Q: This site mixes greasy patches with charged and polar groups, all spread over helices, strands and loops. How does a small helical binder cover the former without stranding the latter? The target is a bacterial gamma-glutamylcyclotransferase AIG2-like domain-containing protein, or possibly one domain of it.

Target: MTAATVYLFSYGTLQDKAVQLANFGRELSGSADAMPGYEQSWVEITDPDVLATSGKTHHPILRPGSENSAPISGTVFQITPEELAAADSYEVSDYKRVSVVLQSGIEAWVYVSA

Starting binder: QLSEEERKAVKLMRRFLKRFKALKAKFKKKNGGKLSEDDKFELKEFFSEMKEAGKDYPEYFPSFILFLYRRFYQ

A: The starting minibinder has 74 residues and meets the target with three helices. The complexes are modeled, and every binding outcome is a prediction drawn from them, with nothing measured. Each mutant carries changes to the binder and is compared with the incumbent, the best design so far.

Q: What about E6D with K44R? In helix 1, E6 forms a salt bridge with target K17; in helix 2, K44 skims target D47, P48 and D49.

A: Predicted binding is essentially unchanged, so the starting design stays. D6 keeps the salt bridge, and R44 remains peripheral. Both changes preserve charge, which may be all these positions need.

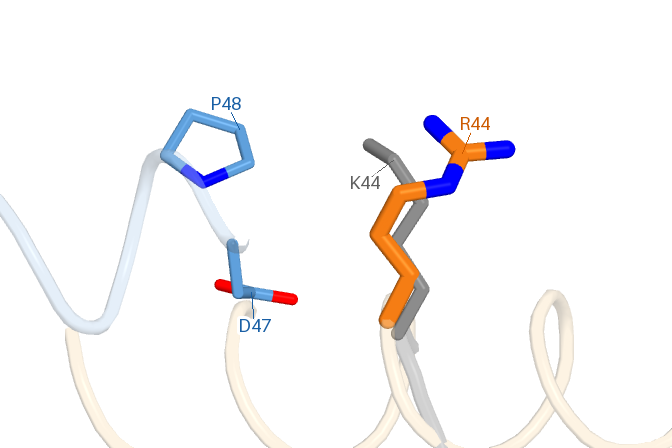
K44R beside target D47 and P48, with the old side chain gray, the new one orange and target residues blue. In every panel, a dashed line is a polar contact in that particular model; the discussion ignores those that don't recur across predictions.

Q: How do E59F, L66F and Q74M fare together? In helix 3, E59 grazes target A18 and L66 sits against target T13, I45 and K56. The terminal Q74 rests on target Y95.

A: Predicted binding is much weaker. F66 adds target S54 and H59, but F59 finds no lasting partner, M74 makes only glancing contacts, and binder F47 loses target D47 and V50. The larger ring at 66 may wedge helix 2 away, though no change is tested alone.

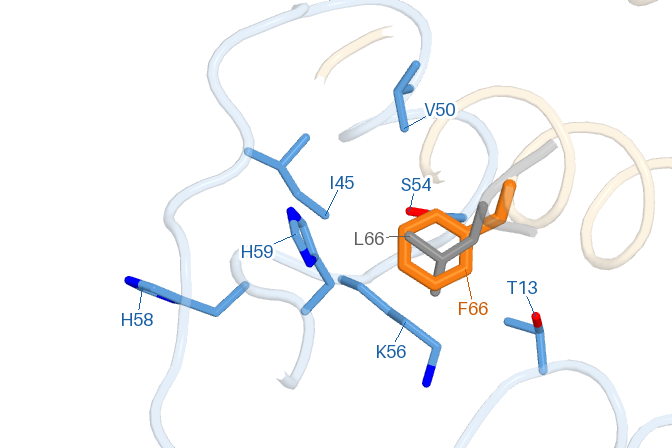
L66F among target T13, I45, S54, K56 and H59.

Q: And K24R with P62A? K24, in helix 1, hydrogen-bonds to the target backbone from S89 to E91 and touches V92. P62, in helix 3, brushes target T53 and S54.

A: The predicted effect is positive, and this mutant becomes the incumbent. R24 forms a salt bridge with target D94, while A62 settles against target S54. Arginine offers longer reach, and alanine restores a backbone NH and generally suits a helix better than proline. Either could account for the gain.

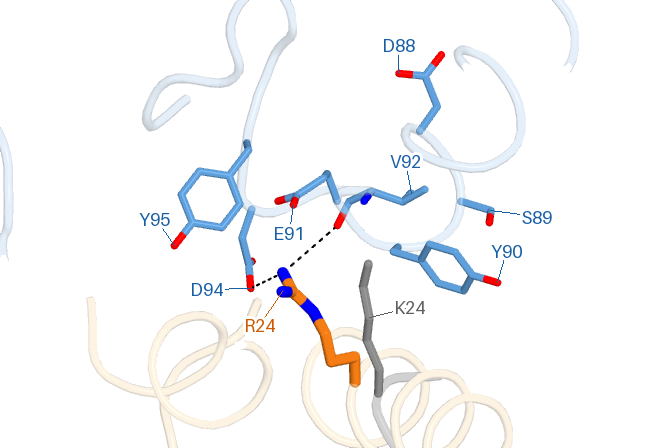
K24R near target S89, Y90, E91, V92 and D94.

Q: What happens with F61H and A62N in helix 3? F61 hardly reaches target T53, and A62 lies against target S54.

A: The calculation strongly disfavors the pair. H61 stays marginal, N62 contacts T53 in place of S54, and binder R70 loses a hydrogen bond to target Y11. These shifts explain little; perhaps the two polar side chains unsettle the helix or the binder's core.

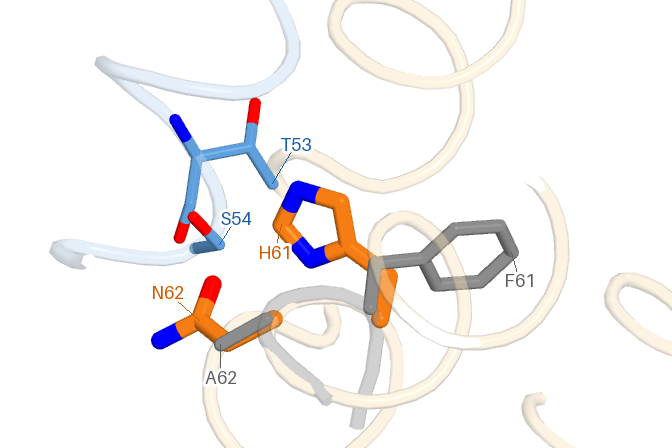
A62N and F61H beside target T53 and S54.

Q: Take E6D, S63R and F67P. In the incumbent, E6 grazes target L21. Along helix 3, S63 meets target D16, and F67 nestles among target T13, V19 and N23.

A: This mutant is predicted to bind far worse. It cannot be placed reliably on the target, so there are no new contacts to interpret. Proline is the natural suspect, since it removes an aromatic ring and breaks helical hydrogen bonding, but the bulky R63 could contribute.

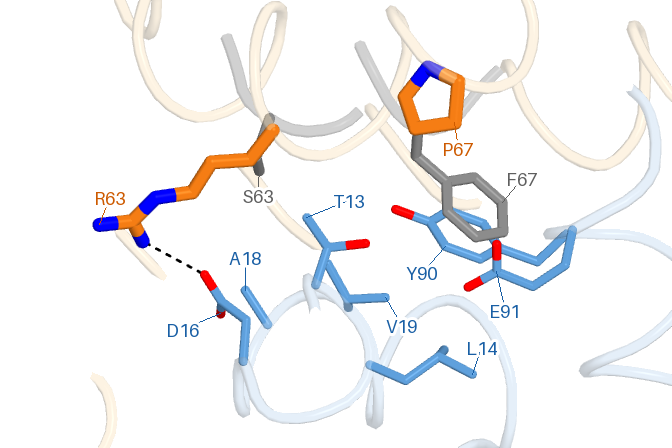
S63R and F67P with target T13, D16, A18 and V19.

Q: What of E6F and F64E? E6 has that light contact with target L21, while F64, in helix 3, covers target A22.

A: The predicted effect is strongly negative, and again the binder's position is uncertain. A likely cause is the carboxylate at 64, which would be costly to bury against a nonpolar patch, although F6 cannot be cleared.

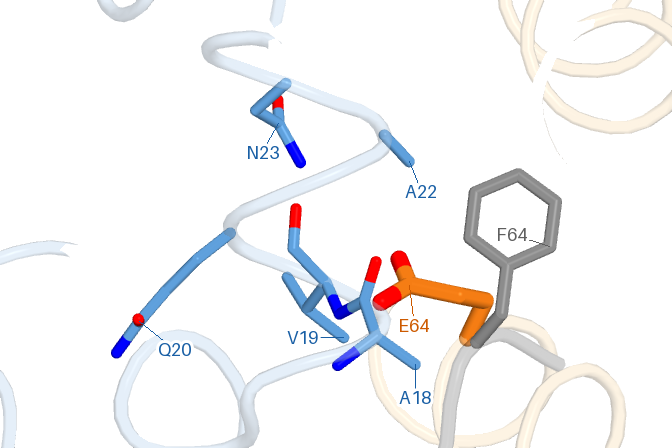
F64E, laid onto the earlier design's pose, near target A18, V19, A22 and N23.

Q: Consider L2M, F20I and F47Y. Near the N-terminus, L2 touches target L21. F20, in helix 1, skims target Y90, and F47, in helix 2, lies over target D47 and V50.

A: Predicted binding holds about level, and the incumbent stays. M2 and Y47 keep the same partners, while I20 has no consistent one. These positions seem to accept similar side chains, and the added hydroxyl at 47 finds no hydrogen bond to the target.

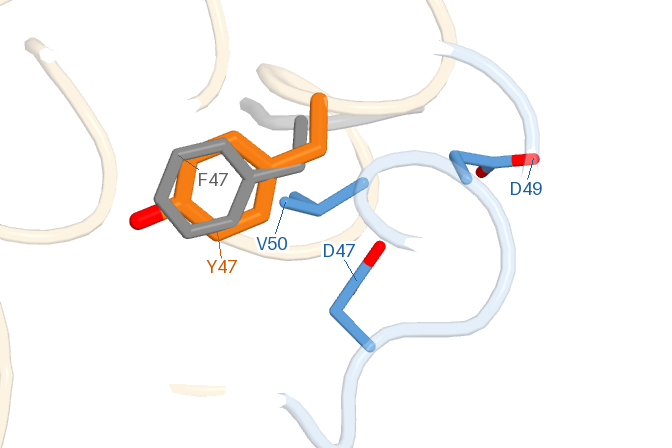
F47Y beside target D47, D49 and V50.

Q: How about K51R, I65T and Y69F? K51, in helix 2, pairs with target D49. In helix 3, I65 contacts target V50, T53 and S54, and Y69 lies against target I45, D47, V50 and H59 while hydrogen-bonding to the T46 backbone.

A: Predicted binding is reduced. R51 keeps the salt bridge and adds target A52, but T65 loses S54, and F69 loses both D47 and the hydrogen bond. The missing hydroxyl and the smaller, more polar residue at 65 plausibly loosen the hold on this region.

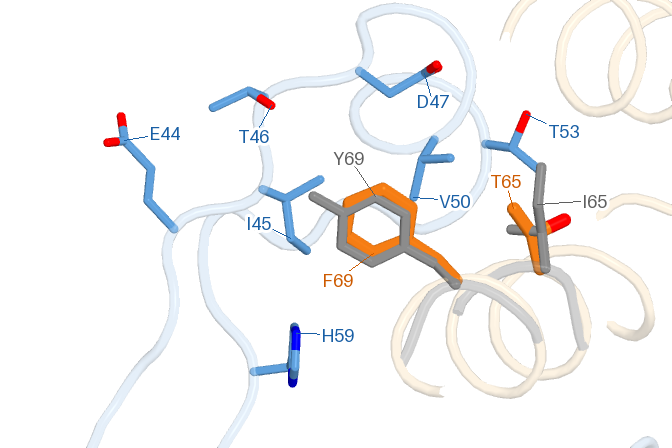
Y69F and I65T near target I45, T46, D47, V50, T53 and H59.

Q: What do A25D, A62S and F67Y do? A25, in helix 1, has no regular partner. A62 touches target S54, and F67 touches target T13, V19 and N23.

A: The calculation shows no clear preference, so none is kept. Y67 adds contact with target L14 and hydrogen-bonds to target N23 and E91, while S62 loosens and D25 stays clear of the target. The new bonds may merely repay the cost of taking polar groups out of water.

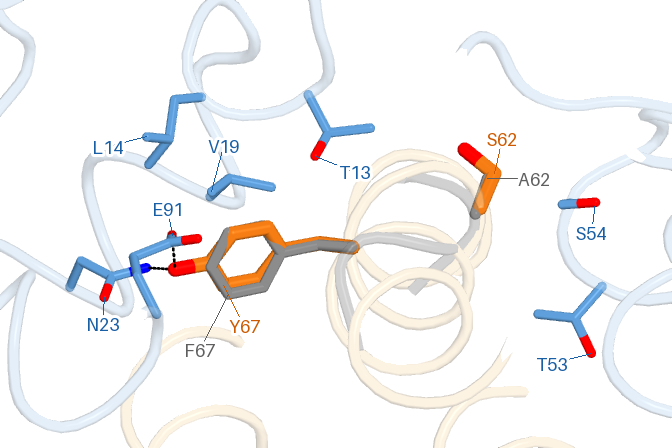
F67Y and A62S with target T13, L14, V19, N23, S54 and E91.

Q: And S48K, K51R and R70E? In helix 2, S48 brushes target D49 and K51 forms a salt bridge with it. R70, in helix 3, hydrogen-bonds to target Y11, H59 and the P60 backbone.

A: Predicted binding is stronger, and all three enter the new incumbent. K48 reaches D49, and R51 keeps its bridge while adding target A52. E70 gives up arginine's hydrogen bonds for one to target T13, still lying against H59. Extra positive charge should suit the acidic patch around D49, and glutamate may fit better beside T13, but the credit cannot be divided.

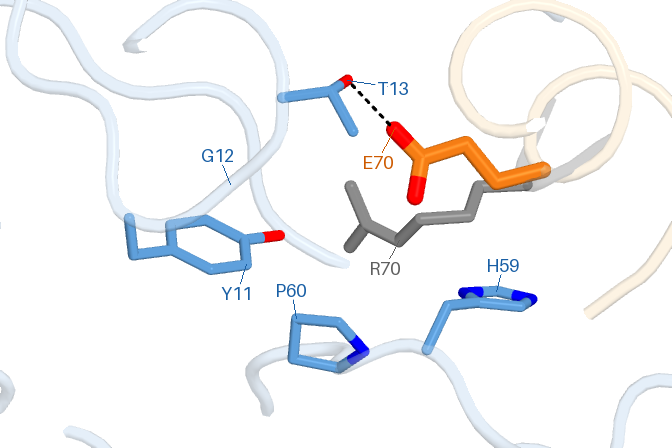
R70E among target Y11, T13, H59 and P60.

Q: What follows from F64L and F67M? F64 covers target A22, and F67 now contacts target T13, L14, V19 and N23.

A: The mutant is predicted to bind worse. L64 only grazes target V19, and M67 retains V19 alone. Both remain hydrophobic, which suggests that this surface needs the breadth of an aromatic ring in at least one of these places.

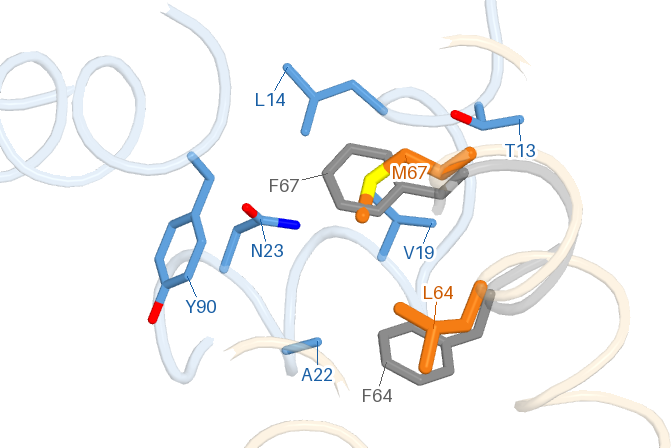
F67M and F64L near target T13, L14, V19, A22 and N23.

Q: Suppose F67Y comes with V10T. V10, in helix 1, rests against target L21, and F67 has the partners just described.

A: Predicted binding scarcely moves, leaving the incumbent in place. T10, shaped much like valine, still meets L21. Y67 preserves the ring's contacts and hydrogen-bonds to target N23, so again the hydroxyl appears tolerated without a clear benefit.

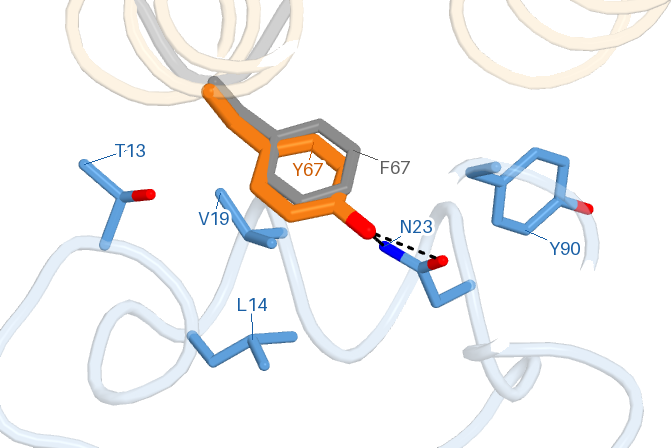
F67Y among target T13, L14, V19, N23 and Y90.

Q: What about F47W, Y69L and E70D? F47 covers target D47 and V50. Y69 spans target I45, D47, V50 and H59 and bonds to the T46 backbone, while E70 bonds to target T13 and touches H59.

A: Predicted binding is sharply reduced. W47 makes only faint contacts, L69 keeps just V50, and D70 loses the T13 bond. The shorter side chains at 69 and 70 probably cannot reach their partners, and tryptophan does not fill the gap.

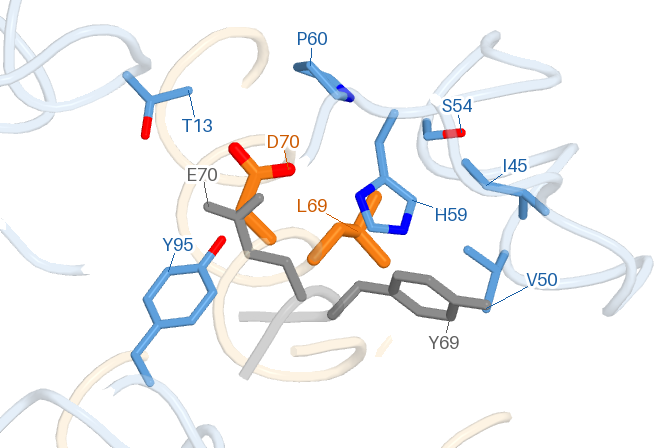
Y69L and E70D with target T13, I45, V50 and H59.

Q: How does the combination of L17Y, Y69N and E70L behave? L17, in helix 1, lightly touches target A22 and N23. Y69 and E70 hold their hydrogen bonds to target T46 and T13.

A: It is heavily disfavored by the calculation. Y17 bonds to target N23 and meets Y90, but N69 retains only V50, and L70 touches H59 without bonding to T13. The new contact on helix 1 apparently cannot offset what helix 3 gives up.

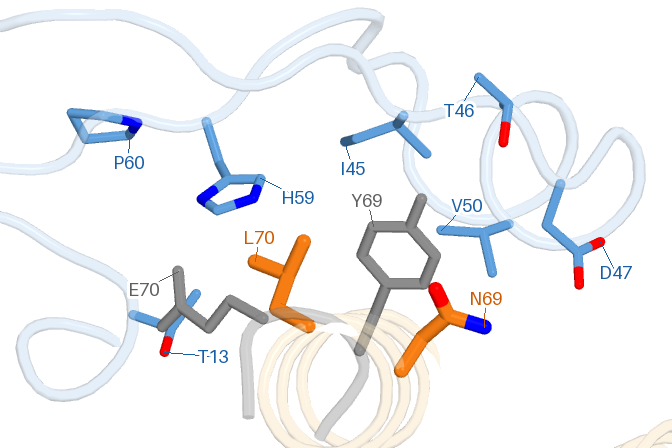
Y69N and E70L near target T13, I45, T46, V50 and H59.

Q: Consider L17T, L66H and F67Y. L17 skims target A22 and N23, L66 contacts target T13, I45 and K56, and F67 sits among target T13, L14, V19 and N23.

A: The predicted effect is negative. T17 hydrogen-bonds to target Y90 and Y67 to target N23, while H66 trades I45 for target S54 and H59. Since F67Y appears in two neutral mutants, suspicion falls on the other changes, especially the polar ring replacing leucine beside I45.

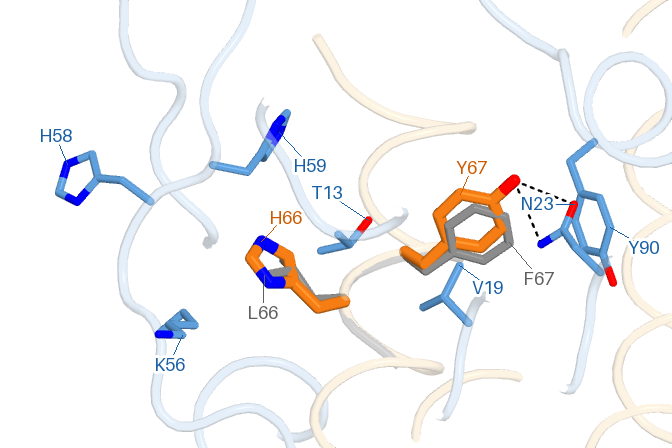
F67Y and L66H with target T13, V19, N23, K56, H59 and Y90.

Q: And E6D, R14E and L66A? E6 currently pairs with target K17. R14, also in helix 1, brushes target L21, A22, F24 and G25, and L66 lies between target T13, I45 and K56.

A: Predicted binding is far weaker. D6 loses the salt bridge, E14 stays peripheral, and A66 reaches only K56. Alanine probably leaves a hollow where leucine sat, though the charge reversal at 14 may also matter.

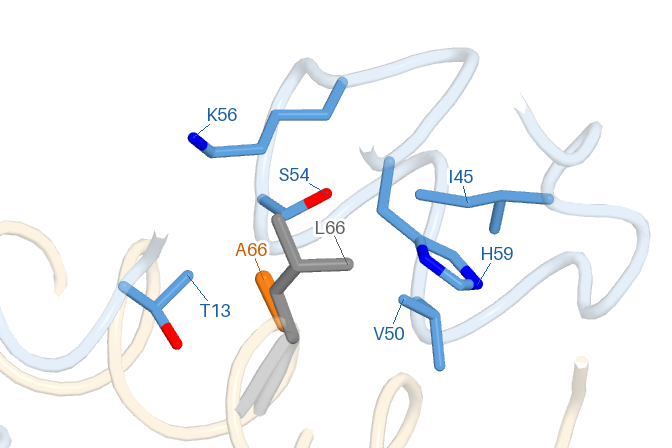
L66A among target T13, I45, V50 and K56.

Q: What comes of L2Y, L66Y and E70M? L2 touches target L21, L66 touches target T13, I45 and K56, and E70 hydrogen-bonds to target T13.

A: This mutant is predicted to bind much worse. Y2 gains a hydrogen bond to target E27, but Y66 leaves I45 for target S54 and H59, and M70 lies against I45 and H59 without the T13 bond. Binder F47 loses its contacts, as in the L66F mutant, hinting that a large ring at 66 displaces helix 2.

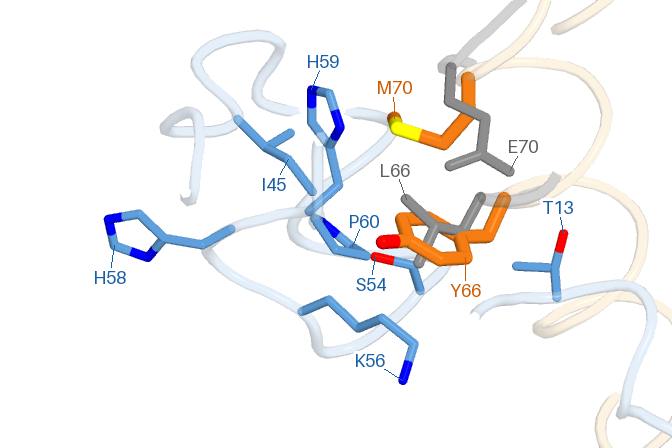
L66Y and E70M near target T13, I45, S54, K56 and H59.

Q: How do R24H and Y73F compare? In this incumbent, R24 bonds to the target backbone from S89 to E91 and touches V92. Y73, in the tail, bonds through its backbone to target H59.

A: Predicted binding is about the same, and the incumbent remains. F73 keeps that bond, which needs no hydroxyl. H24 contacts only V92, so arginine's hydrogen bonds seem less important than they look.

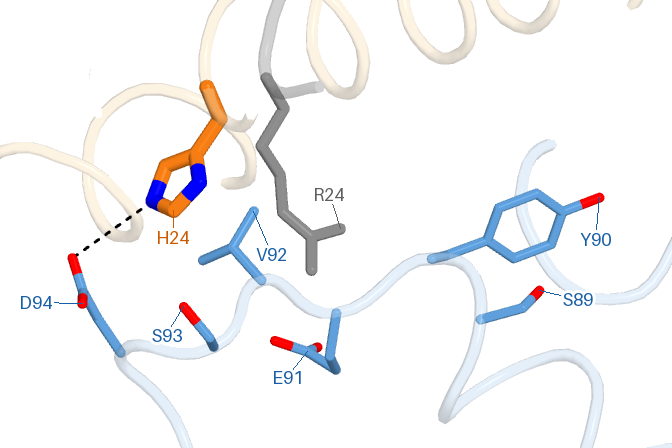
R24H beside target S89, Y90, E91 and V92.

Q: What about R24W with F67I? R24 lies along target S89 to V92, and F67 contacts target T13, L14, V19 and N23.

A: The calculation disfavors this by a wide margin, and the binder shifts on the target. W24 meets target V92 and D94, while I67 loses L14 and N23 and picks up target D16. Branched isoleucine may be a poor substitute for a flat ring, though tryptophan's bulk could also drive the shift.

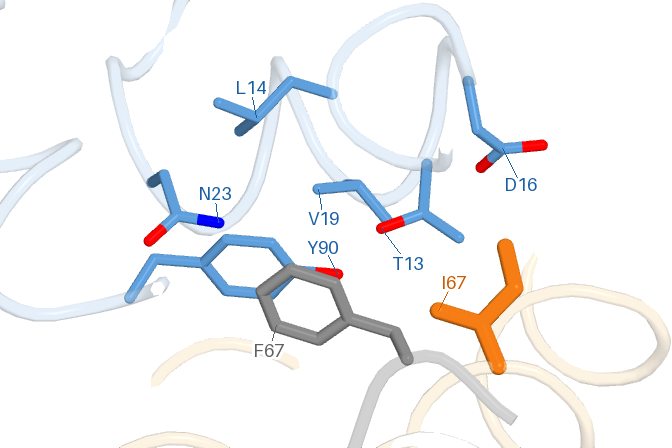
F67I among target T13, L14, D16, V19 and N23.

Q: Which design comes out best overall?

A: The one carrying K24R, S48K, K51R, P62A and R70E. It is predicted to bind better than the start, and its interface is modeled with confidence.

Final binder: QLSEEERKAVKLMRRFLKRFKALRAKFKKKNGGKLSEDDKFELKEFFKEMREAGKDYPEYFASFILFLYERFYQ

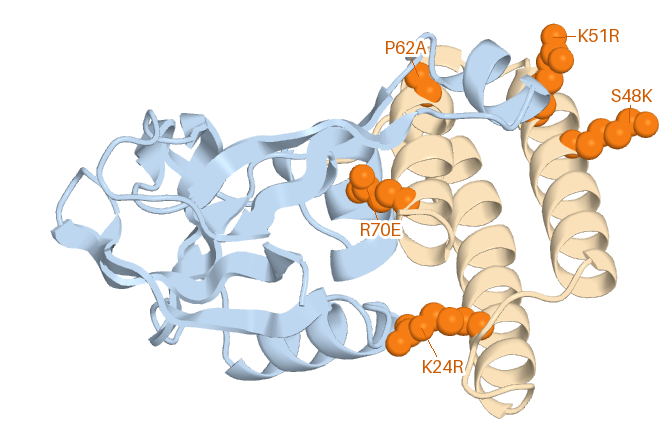
The whole final complex, with the target pale blue, the binder pale orange and side chains that differ from the start as orange spheres.

Q: So what does this target want from a binder?

A: The predictions favor an interface carried by helix 3, with the caution that every mutant combines changes. They favor phenylalanine at 64 over target A22, isoleucine at 65 against target V50, and leucine at 66 between target T13, I45 and K56. Position 67 suits phenylalanine or tyrosine beside target V19 and N23, and 69 suits tyrosine, which both covers target I45 and bonds to the T46 backbone.

Around this core, the favored design has a small residue at 62, glutamate at 70 reaching target T13, and positive side chains at 48 and 51 facing target D49. It has arginine at 24, although histidine appears tolerated. Positions 2, 6, 10, 20, 44, 47 and 73 can accept conservative changes.

The predictions argue against proline in the middle of helix 3, a charge at 64, shrinking or enlarging L66, and removing the rings at 67 and 69. Extra hydrogen bonds elsewhere do not appear to compensate for a poorer fit along this helix.